# Substitutions in an antibody Fv directed at a DUF2187 protein

The target is a DUF2187 domain-containing protein from Bacillota, possibly just one domain of it. The site combines strands with loops that offer charged side chains, hydrophobic surface and exposed backbone.

Target sequence: MGQIVEFTMEREGLVKEGDRVELKEDCASTMSGQMYYYTIKDAIAMSSNLKRPLKKLSGTVIKVEPQISIYMVSVEIDEE

Starting Fv: VH: QVQLQESGPGLVKPSETLSLTCTVSGFSVSDYYLHWVRQAPGKGLEWLGVINYKGKTAYNTPFTSRLTISVDTSKNQFSLKLSSVTAADTAVYYCARFQDLVLAHWGQGTLVTVSS VL: EIVLTQSPDFQSVTPKEKVTITCRASQSSIFGFHWYQQKPDQSPKLLIKHVSELESGIPSRFSGSGSGTDFTLTINSLEAEDAATYYCQQQYRDPITFGQGTKLEIK

Here is the predicted structure of the unmutated complex.
């Protein structure tokens, strides 16, 4: 089972459970060093910061949960 | 060009309903999540609530019994009604558009004073 | 609800100085963290989105950083027009909350 990464997504229906997605990697500077975050550009979705970069930039959407003002998306990252 | 503009009465009596309209241009109210935020004089920003493109609303907890946000797609407007107002509701009221996971576009704001 | 506490509340600054404003969240806020500038009688203006991304049209002297509970806005070389109140904001967990503001004035 691959690593699961959470994203916040702007609106309903941009991705669905079962969708294959591609990720864009970016860096953010922090007080404790570099952090990596990822976007699903077509979904208007951003991940949490990660201390280590992902080894694969693709995965499968396994869950979409509505919140009040945004949606939480879980993606299982492909294994090496 | 994206624009949002608040309008409504600048003076409201206590216990009455504050009613504001946000008129937008450069986009359709049915395509975005739309928010109301207010700022009491000399104070910080306070989120009131949101309406999504399907007309579903969510309100900040202190306002759930008094606040109604609605949309009128034919006029490209969305609106705020806040019932049973007191002096504590005196504020500048802003409408804002949610885009790219952030409130990027704001109206100029309109001051509403609650006074006898 | 996530409380955002800014520091300092007020700072008198000289042009060309490096200015640092901090914002601490009461819970871990991983993303959905933004900075706004507000001048008197104006609406808030988005400066930094998603912790560190500069909004289009904002001068590169502005930068943002942070993770977890600690976030920072930096103005590398202050200009006179940067005198304003600055707010941090989170939208990781509802309700949306803002910091209390940091007012910068020019000496």
């Amino acid at each position: 089972m691959g690593q699961i990464v959470e994203f916040t997504m702007e609106r309903e229906g941009l991705v669905k459970e079962g969708d294959r997605v591609e990720l864009k990697e970016d860096c953010a500077s922090t007080m404790s060093g570099q952090m990596y975050y990822y976007t699903i550009k077509d979904a208007i979705a951003m991940s949490s910061n990660l201390k280590r970069p992902l080894k694969k930039l693709s995965g499968t959407v396994i869950k979409v949960e509505p919140q009040i003002s945004i949606y939480m998306v879980s993606v299982e990252i492909d294994e090496e | 060009q994206v624009q949002l503009q608040e309008s409504g009465p600048g003076l409201v009596k206590p216990s009455e309903t504050l009613s504001l309209t946000c008129t937008v241009s450069g986009f359709s109210v049915s395509d975005y999540y739309l928010h109301w935020v207010r700022q009491a004089p000399g104070k910080g920003l306070e989120w009131l609530g949101v309406i999504n493109y399907k007309g579903k609303t969510a309100y900040n907890t202190p306002f759930t019994s008094r606040l109604t946000i609605s949309v009128d797609t034919s006029k490209n407007q969305f609106s705020l009604k806040l019932s049973s107002v007191t002096a504590a509701d005196t504020a500048v009221y802003y409408c804002a558009r949610f885009q790219d996971l952030v409130l990027a576009h704001w109206g100029q704001g309109t001051l509403v004073t609650v006074s006898s | 609800e996530i409380v955002l506490t800014q520091s300092p509340d007020f700072q008198s600054v000289t042009p060309k100085e490096k200015v640092t404003i901090t914002c601490r969240a009461s819970q871990s806020s991983i993303f959905g963290f933004h900075w706004y500038q507000q001048k008197p009688d104006q609406s808030p203006k988005l400066l930094i989105k998603h912790v560190s991304e500069l909004e289009s049209g904002i001068p590169s002297r502005f930068s943002g950083s942070g993770s977890g509970t600690d976030f920072t806005l930096t103005i590398n070389s202050l200009e006179a027009e940067d005198a304003a109140t600055y707010y941090c904001q989170q939208q990781y967990r509802d309700p949306i909350t803002f910091g209390q503001g940091t007012k910068l004035e020019i000496k």

Binder residues are marked HC (heavy chain) or LC (light chain), and numbering runs sequentially along each chain. Residues without a chain label belong to the target. At the start, HC covers T8 to E12 and I44 to M46, LC lies against M46, S48 and N49, and both reach the loop containing I68 and S69. Every structure and binding outcome here is computed, with nothing measured. Each round is compared with the reference, the best design up to that point.

1. We begin with HC Y53->W/F98->N. HC Y53 lies against R11 and hydrogen-bonds to the E12 backbone, while HC F98 rests on E10 and I70. Predicted binding moves downward, so the starting design remains the reference. The variant has no reliable placement on the target, which leaves us without contacts to inspect or a way to separate the substitutions.

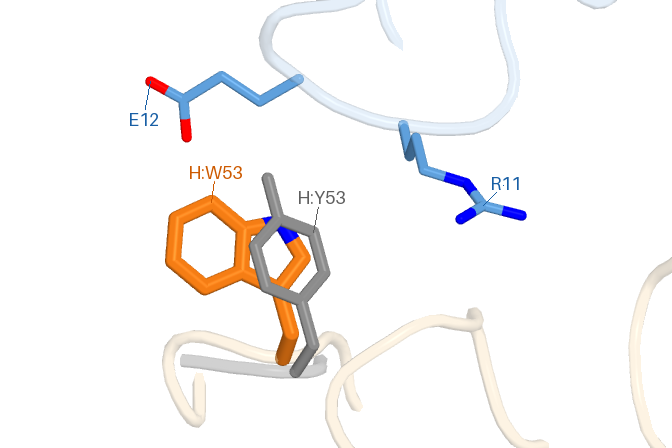
HC Y53->W beside R11 and E12, with the old side chain in gray, the new one in orange and target residues in blue. In every panel, a dashed line is a polar contact in that particular model; the discussion ignores those that don't recur across predictions.

2. Next comes HC Q99->I/LC D94->L. HC Q99 only grazes E10, whereas LC D94 touches I68 and hydrogen-bonds to the backbone of I68 and S69 and to the S69 side chain. The variant shows poorer predicted binding and is set aside. Its position on the target is uncertain, but a leucine side chain cannot make the aspartate's hydrogen bonds, which is a plausible cause.

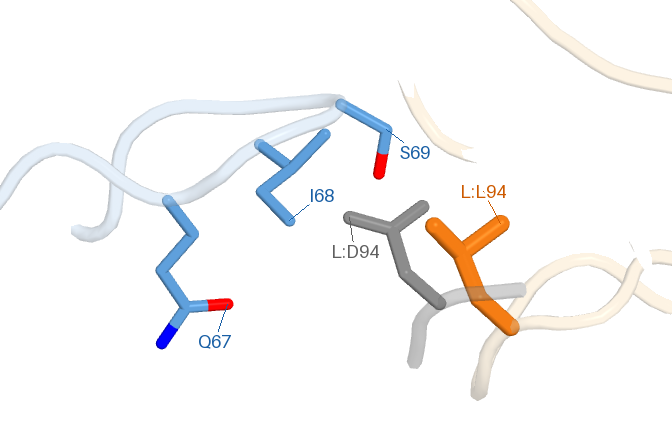
LC D94->L with target residues Q67, I68 and S69.

3. HC A58->Y enlarges a CDR-H2 residue that sits against I68. Predicted affinity rises, and this becomes the reference. The tyrosine also meets I68, probably covering more of that hydrophobic side chain than a methyl group can. Elsewhere, HC Y33 trades its hydrogen bond to Y71 for one to the E10 backbone and settles against E10, while LC F31 picks up E6. Some of the benefit may come from these adjustments.

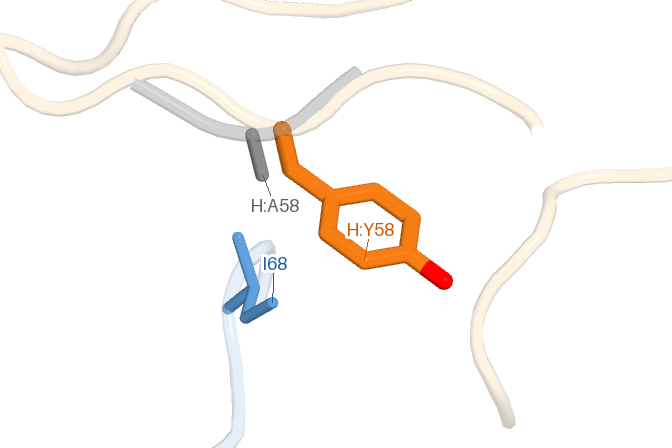
HC A58->Y next to target I68.

4. LC I30->S changes a CDR-L1 residue that has no consistent target contact in the current reference. If you make this substitution, predicted binding stays about where it is, and we keep the isoleucine. The serine touches S48 and forms a main-chain hydrogen bond with the N49 backbone, but LC S67 loses M35. The gains and the loss may simply cancel.

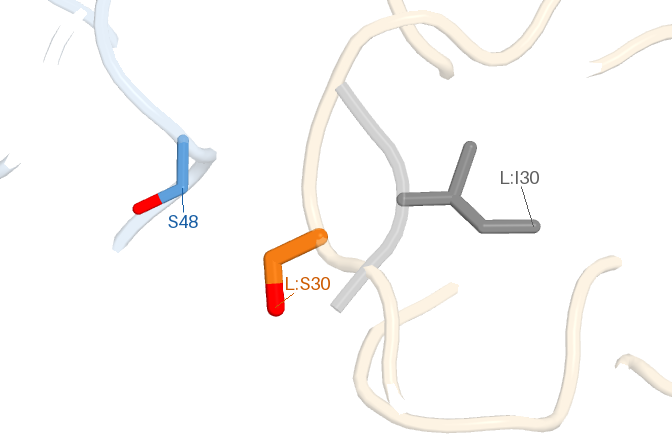
LC I30->S next to target S48.

5. LC I96->W puts a large aromatic into CDR-L3, where the isoleucine makes no lasting contact with the target. It would seem that this leaves predicted affinity lower, so the reference stands. The tryptophan reaches S69, while HC Y33 stops resting against E10. Perhaps fitting the indole into this design disturbs the neighbouring heavy-chain contacts.

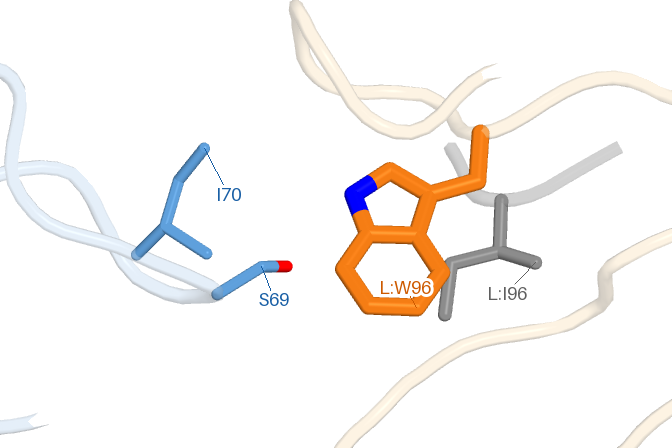
LC I96->W with target residues S69 and I70.

6. HC Y58->E/Q99->Y replaces the tyrosine lying on I68 and the glutamine that brushes E10. With this pair, the binder is predicted to hold the target less firmly, and neither is kept. No dependable bound arrangement emerges. Glutamate would be a poor partner for an isoleucine, though added bulk at HC 99 could also be responsible.

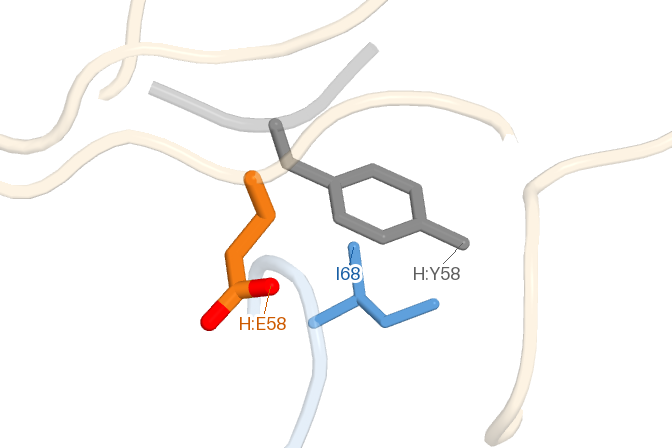
HC Y58->E next to target I68.

7. This round combines LC S29->G/I96->W, at positions where neither old residue steadily touches the target. The direction of predicted binding is upward, and both enter the reference. LC W96 again meets S69, and the glycine makes no regular contact. HC N52 gains a hydrogen bond to the I68 backbone, HC K56 reaches I68 and HC L101 reaches I70, while LC S67 lets go of M35. Since the tryptophan alone does worse against the same reference, the glycine makes the difference here, possibly by letting CDR-L1 relax. We do not know what it would do by itself.

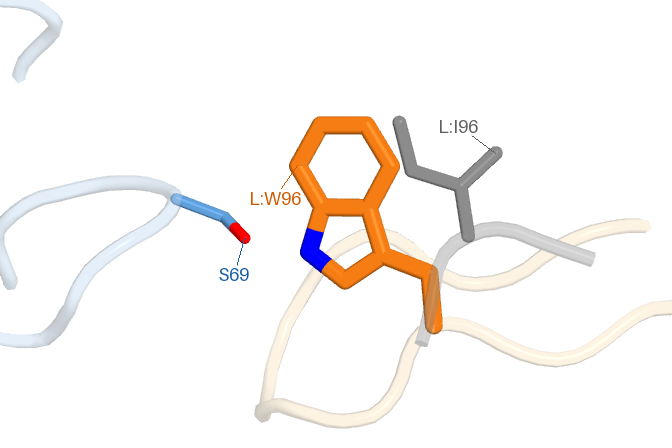
LC I96->W next to target S69.

8. Now we take LC D94->L alone. The aspartate's main chain hydrogen-bonds to Q67, and its side chain bonds to the backbone of I68 and S69 and to the S69 hydroxyl. The variant shows far poorer computed binding and is dropped. It cannot be placed on the target with confidence. The likely explanation is that the carboxylate anchors this loop by accepting hydrogen bonds, something leucine cannot do despite its similar shape.

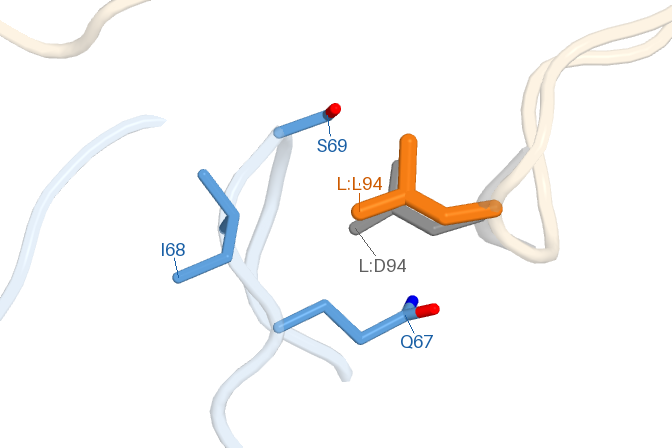
LC D94->L, overlaid on the earlier design's pose, with target Q67, I68 and S69.

9. LC E53->I/D94->I exchanges two acids for hydrophobic residues. LC E53 hydrogen-bonds to Y37, and LC D94 engages Q67 to S69 as before. Predicted affinity falls sharply, and both acids stay. LC I53 still lies against Y37, but LC I94 only skims Q67 and S69, and the heavy-chain contacts gained in round 7 disappear. Loss of the aspartate would fit round 8, although the lost bond to Y37 may contribute.

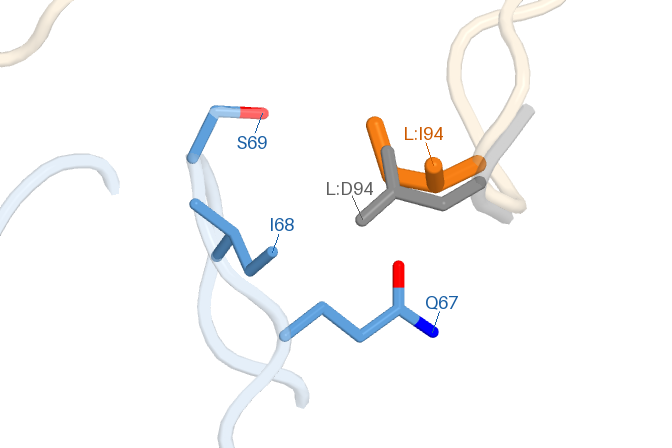
LC D94->I with target residues Q67, I68 and S69.

10. In HC Y33->N/LC S52->A, both side chains shrink. HC Y33 lies against E10 and S69 and hydrogen-bonds to the E10 backbone, while LC S52 lightly touches A28 and N49. Make these substitutions and predicted binding goes up, so both are carried forward. HC N33 bonds to the S69 backbone, and LC A52 has only glancing contact with A28, T30 and M35. A further hold on the S69 loop is an attractive explanation, but neither substitution is tested alone.

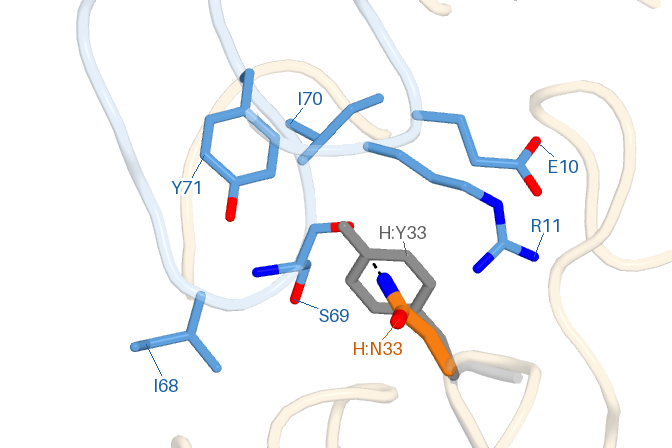
HC Y33->N with target E10, R11 and I68 through Y71.

11. HC Y53->E/F98->L revisits the tyrosine at R11 and E12 and the phenylalanine on E10 and I70. This appears to leave modelled affinity much lower, and the reference is unchanged. HC E53 still meets R11 but lacks the bond to the E12 backbone, and HC L98 keeps only E10. HC K54 touches E12 without its former salt bridge. New contacts from HC N33 to the E10 backbone and HC V50 to S69 evidently do not compensate. An extra acid near E10 and E12 may be unwelcome, and leucine may be too small to reach I70.

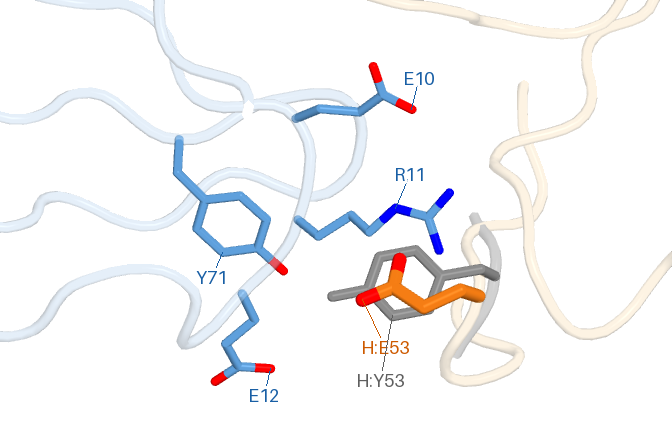
HC Y53->E with target E10, R11, E12 and Y71.

12. HC N52->F replaces an asparagine that touches I68 and hydrogen-bonds to its backbone. With phenylalanine, the binder is expected to hold the target far less firmly, so the asparagine stays. The ring contacts I68, S69 and Y71, and LC D94 gains contact with I68. However, the asparagine's bond is gone, as are those from HC N33 to S69 and LC Y92 to Q67, and HC K56 leaves I68. The ring probably crowds the loop away from its polar partners.

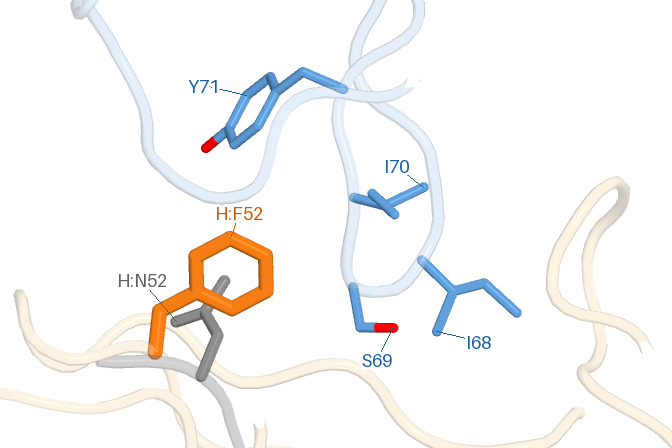
HC N52->F with target I68, S69, I70 and Y71.

13. HC Y53->L/L101->N alters the tyrosine at R11 and E12 together with a CDR-H3 leucine seated among M9, E10, I44, A45, M46 and I70. Predicted binding heads steeply downward, and the pair is discarded. HC L53 hardly reaches R11. HC N101 keeps the main-chain bond to E10 and adds hydrogen bonds to T8 and the I44 backbone, but the leucine's packing is lost. Polar bonds seem a poor exchange in this largely hydrophobic pocket, though HC 53 may share the blame.

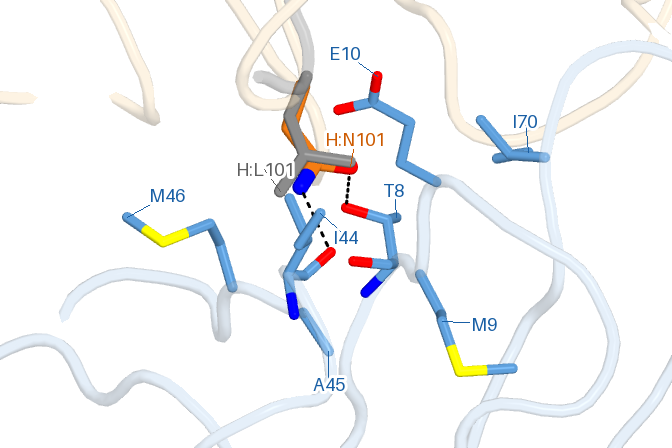
HC L101->N among target T8 to E10, I44 to M46, and I70.

14. Next is HC N33->V/LC F31->H. HC N33 bonds to the S69 backbone, and LC F31 nestles among E6, F7, T8, S47, S48 and M72. This variant shows weaker predicted binding and is not kept. The valine merely brushes S69. The histidine retains most of the ring's neighbours and hydrogen-bonds to T8 but loses M72, while HC L101 exchanges I70 for T8. Either the missing backbone bond or the more polar ring could account for the decline.

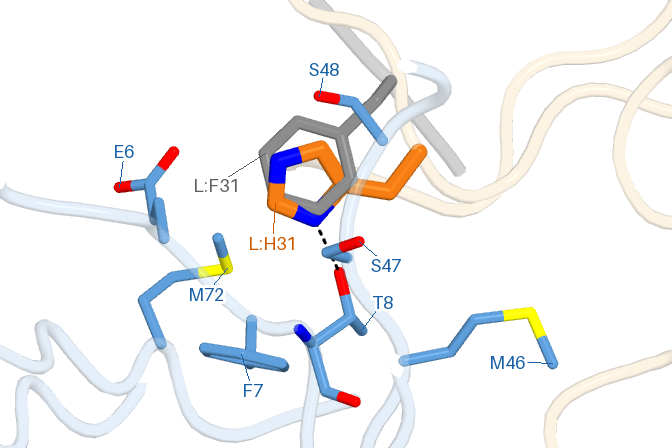
LC F31->H among target E6 to T8, M46 to S48, and M72.

15. HC Y53->F/LC W96->L removes the hydroxyl from the tyrosine at R11 and E12 and shrinks the residue lying on S69. Computed affinity drops a long way, and the reference holds. HC F53 touches R11 and E12 without the hydrogen bond, and LC L96 scarcely meets S69. HC K56 loses I68, LC Y92 loses its bond to Q67, and HC L101 again swaps I70 for T8. The indole may help seat that whole loop, but its effect cannot be separated from the hydroxyl's.

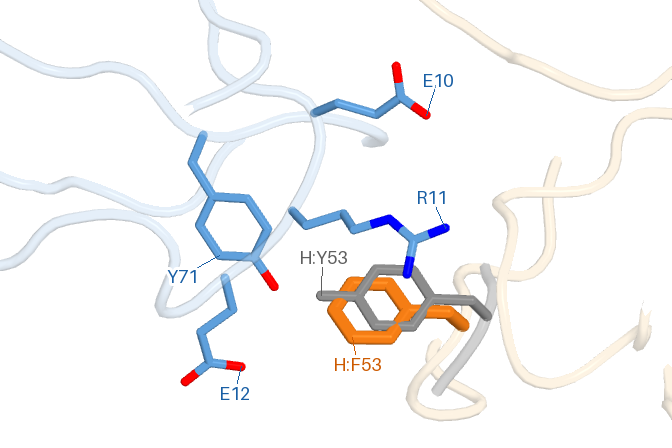
HC Y53->F with target E10, R11, E12 and Y71.

16. LC Y92->R changes a CDR-L3 tyrosine that rests on M72 and bonds to Q67 through its main chain. If you put arginine here, predicted binding goes down, so the tyrosine stays. The arginine keeps M72 and forms a salt bridge with E6, but the Q67 bond is lost and HC L101 leaves I70. Charges are costly to desolvate, and this bridge probably returns too little to offset those losses.

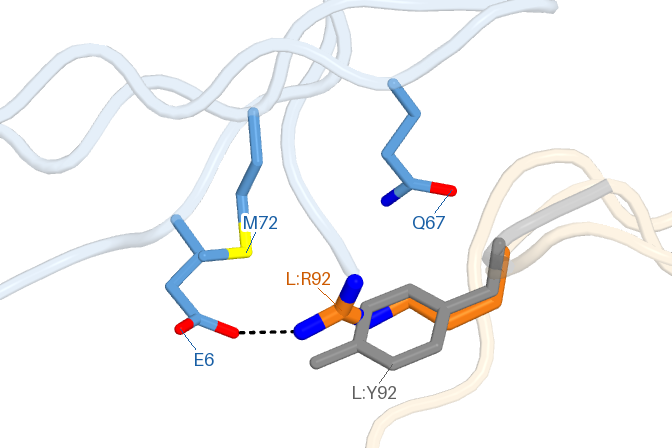
LC Y92->R with target E6, Q67 and M72.

The best design overall is the one from round 10, carrying HC Y33->N/A58->Y and LC S29->G/S52->A/I96->W. It is predicted to bind far better than the start, and its interface is modelled with confidence.

Final Fv: VH: QVQLQESGPGLVKPSETLSLTCTVSGFSVSDYNLHWVRQAPGKGLEWLGVINYKGKTYYNTPFTSRLTISVDTSKNQFSLKLSSVTAADTAVYYCARFQDLVLAHWGQGTLVTVSS VL: EIVLTQSPDFQSVTPKEKVTITCRASQSGIFGFHWYQQKPDQSPKLLIKHVAELESGIPSRFSGSGSGTDFTLTINSLEAEDAATYYCQQQYRDPWTFGQGTKLEIK

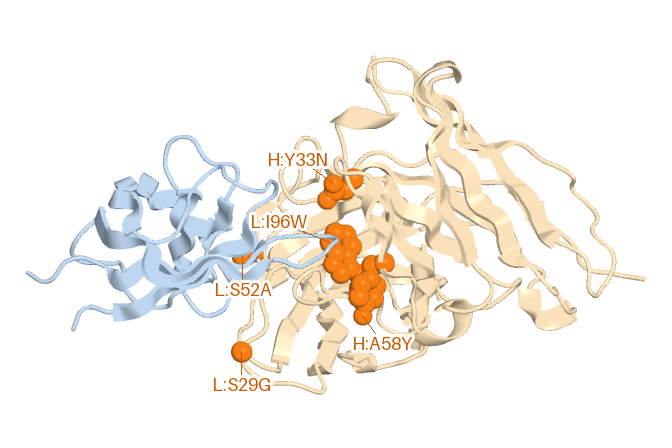
The final complex, with the target in pale blue, the binder in pale orange and side chains that differ from the start as orange spheres.

For this target, the predictions favor a close polar fit to the loop from Q67 to I70. The clearest requirements are aspartate at LC 94 and asparagine at HC 52, both bonding to its backbone, along with tyrosine at HC 58 against I68. Asparagine at HC 33 fits the same picture, although it arrives with alanine at LC 52. Tryptophan at LC 96 is favored when glycine accompanies it at LC 29.

Elsewhere the evidence comes mostly from paired substitutions and is less decisive. It favors leucine at HC 101 in the hydrophobic pocket, phenylalanine at HC 98 and LC 31, and tyrosine at HC 53, with the neighbouring HC K54 paired to E12. The predictions argue against replacing the backbone-binding side chains with hydrophobic ones, putting acids at HC 53 or HC 58, or giving up LC Y92 for a salt bridge. New contacts tend not to pay when they loosen the hold on the loop around I68 and S69.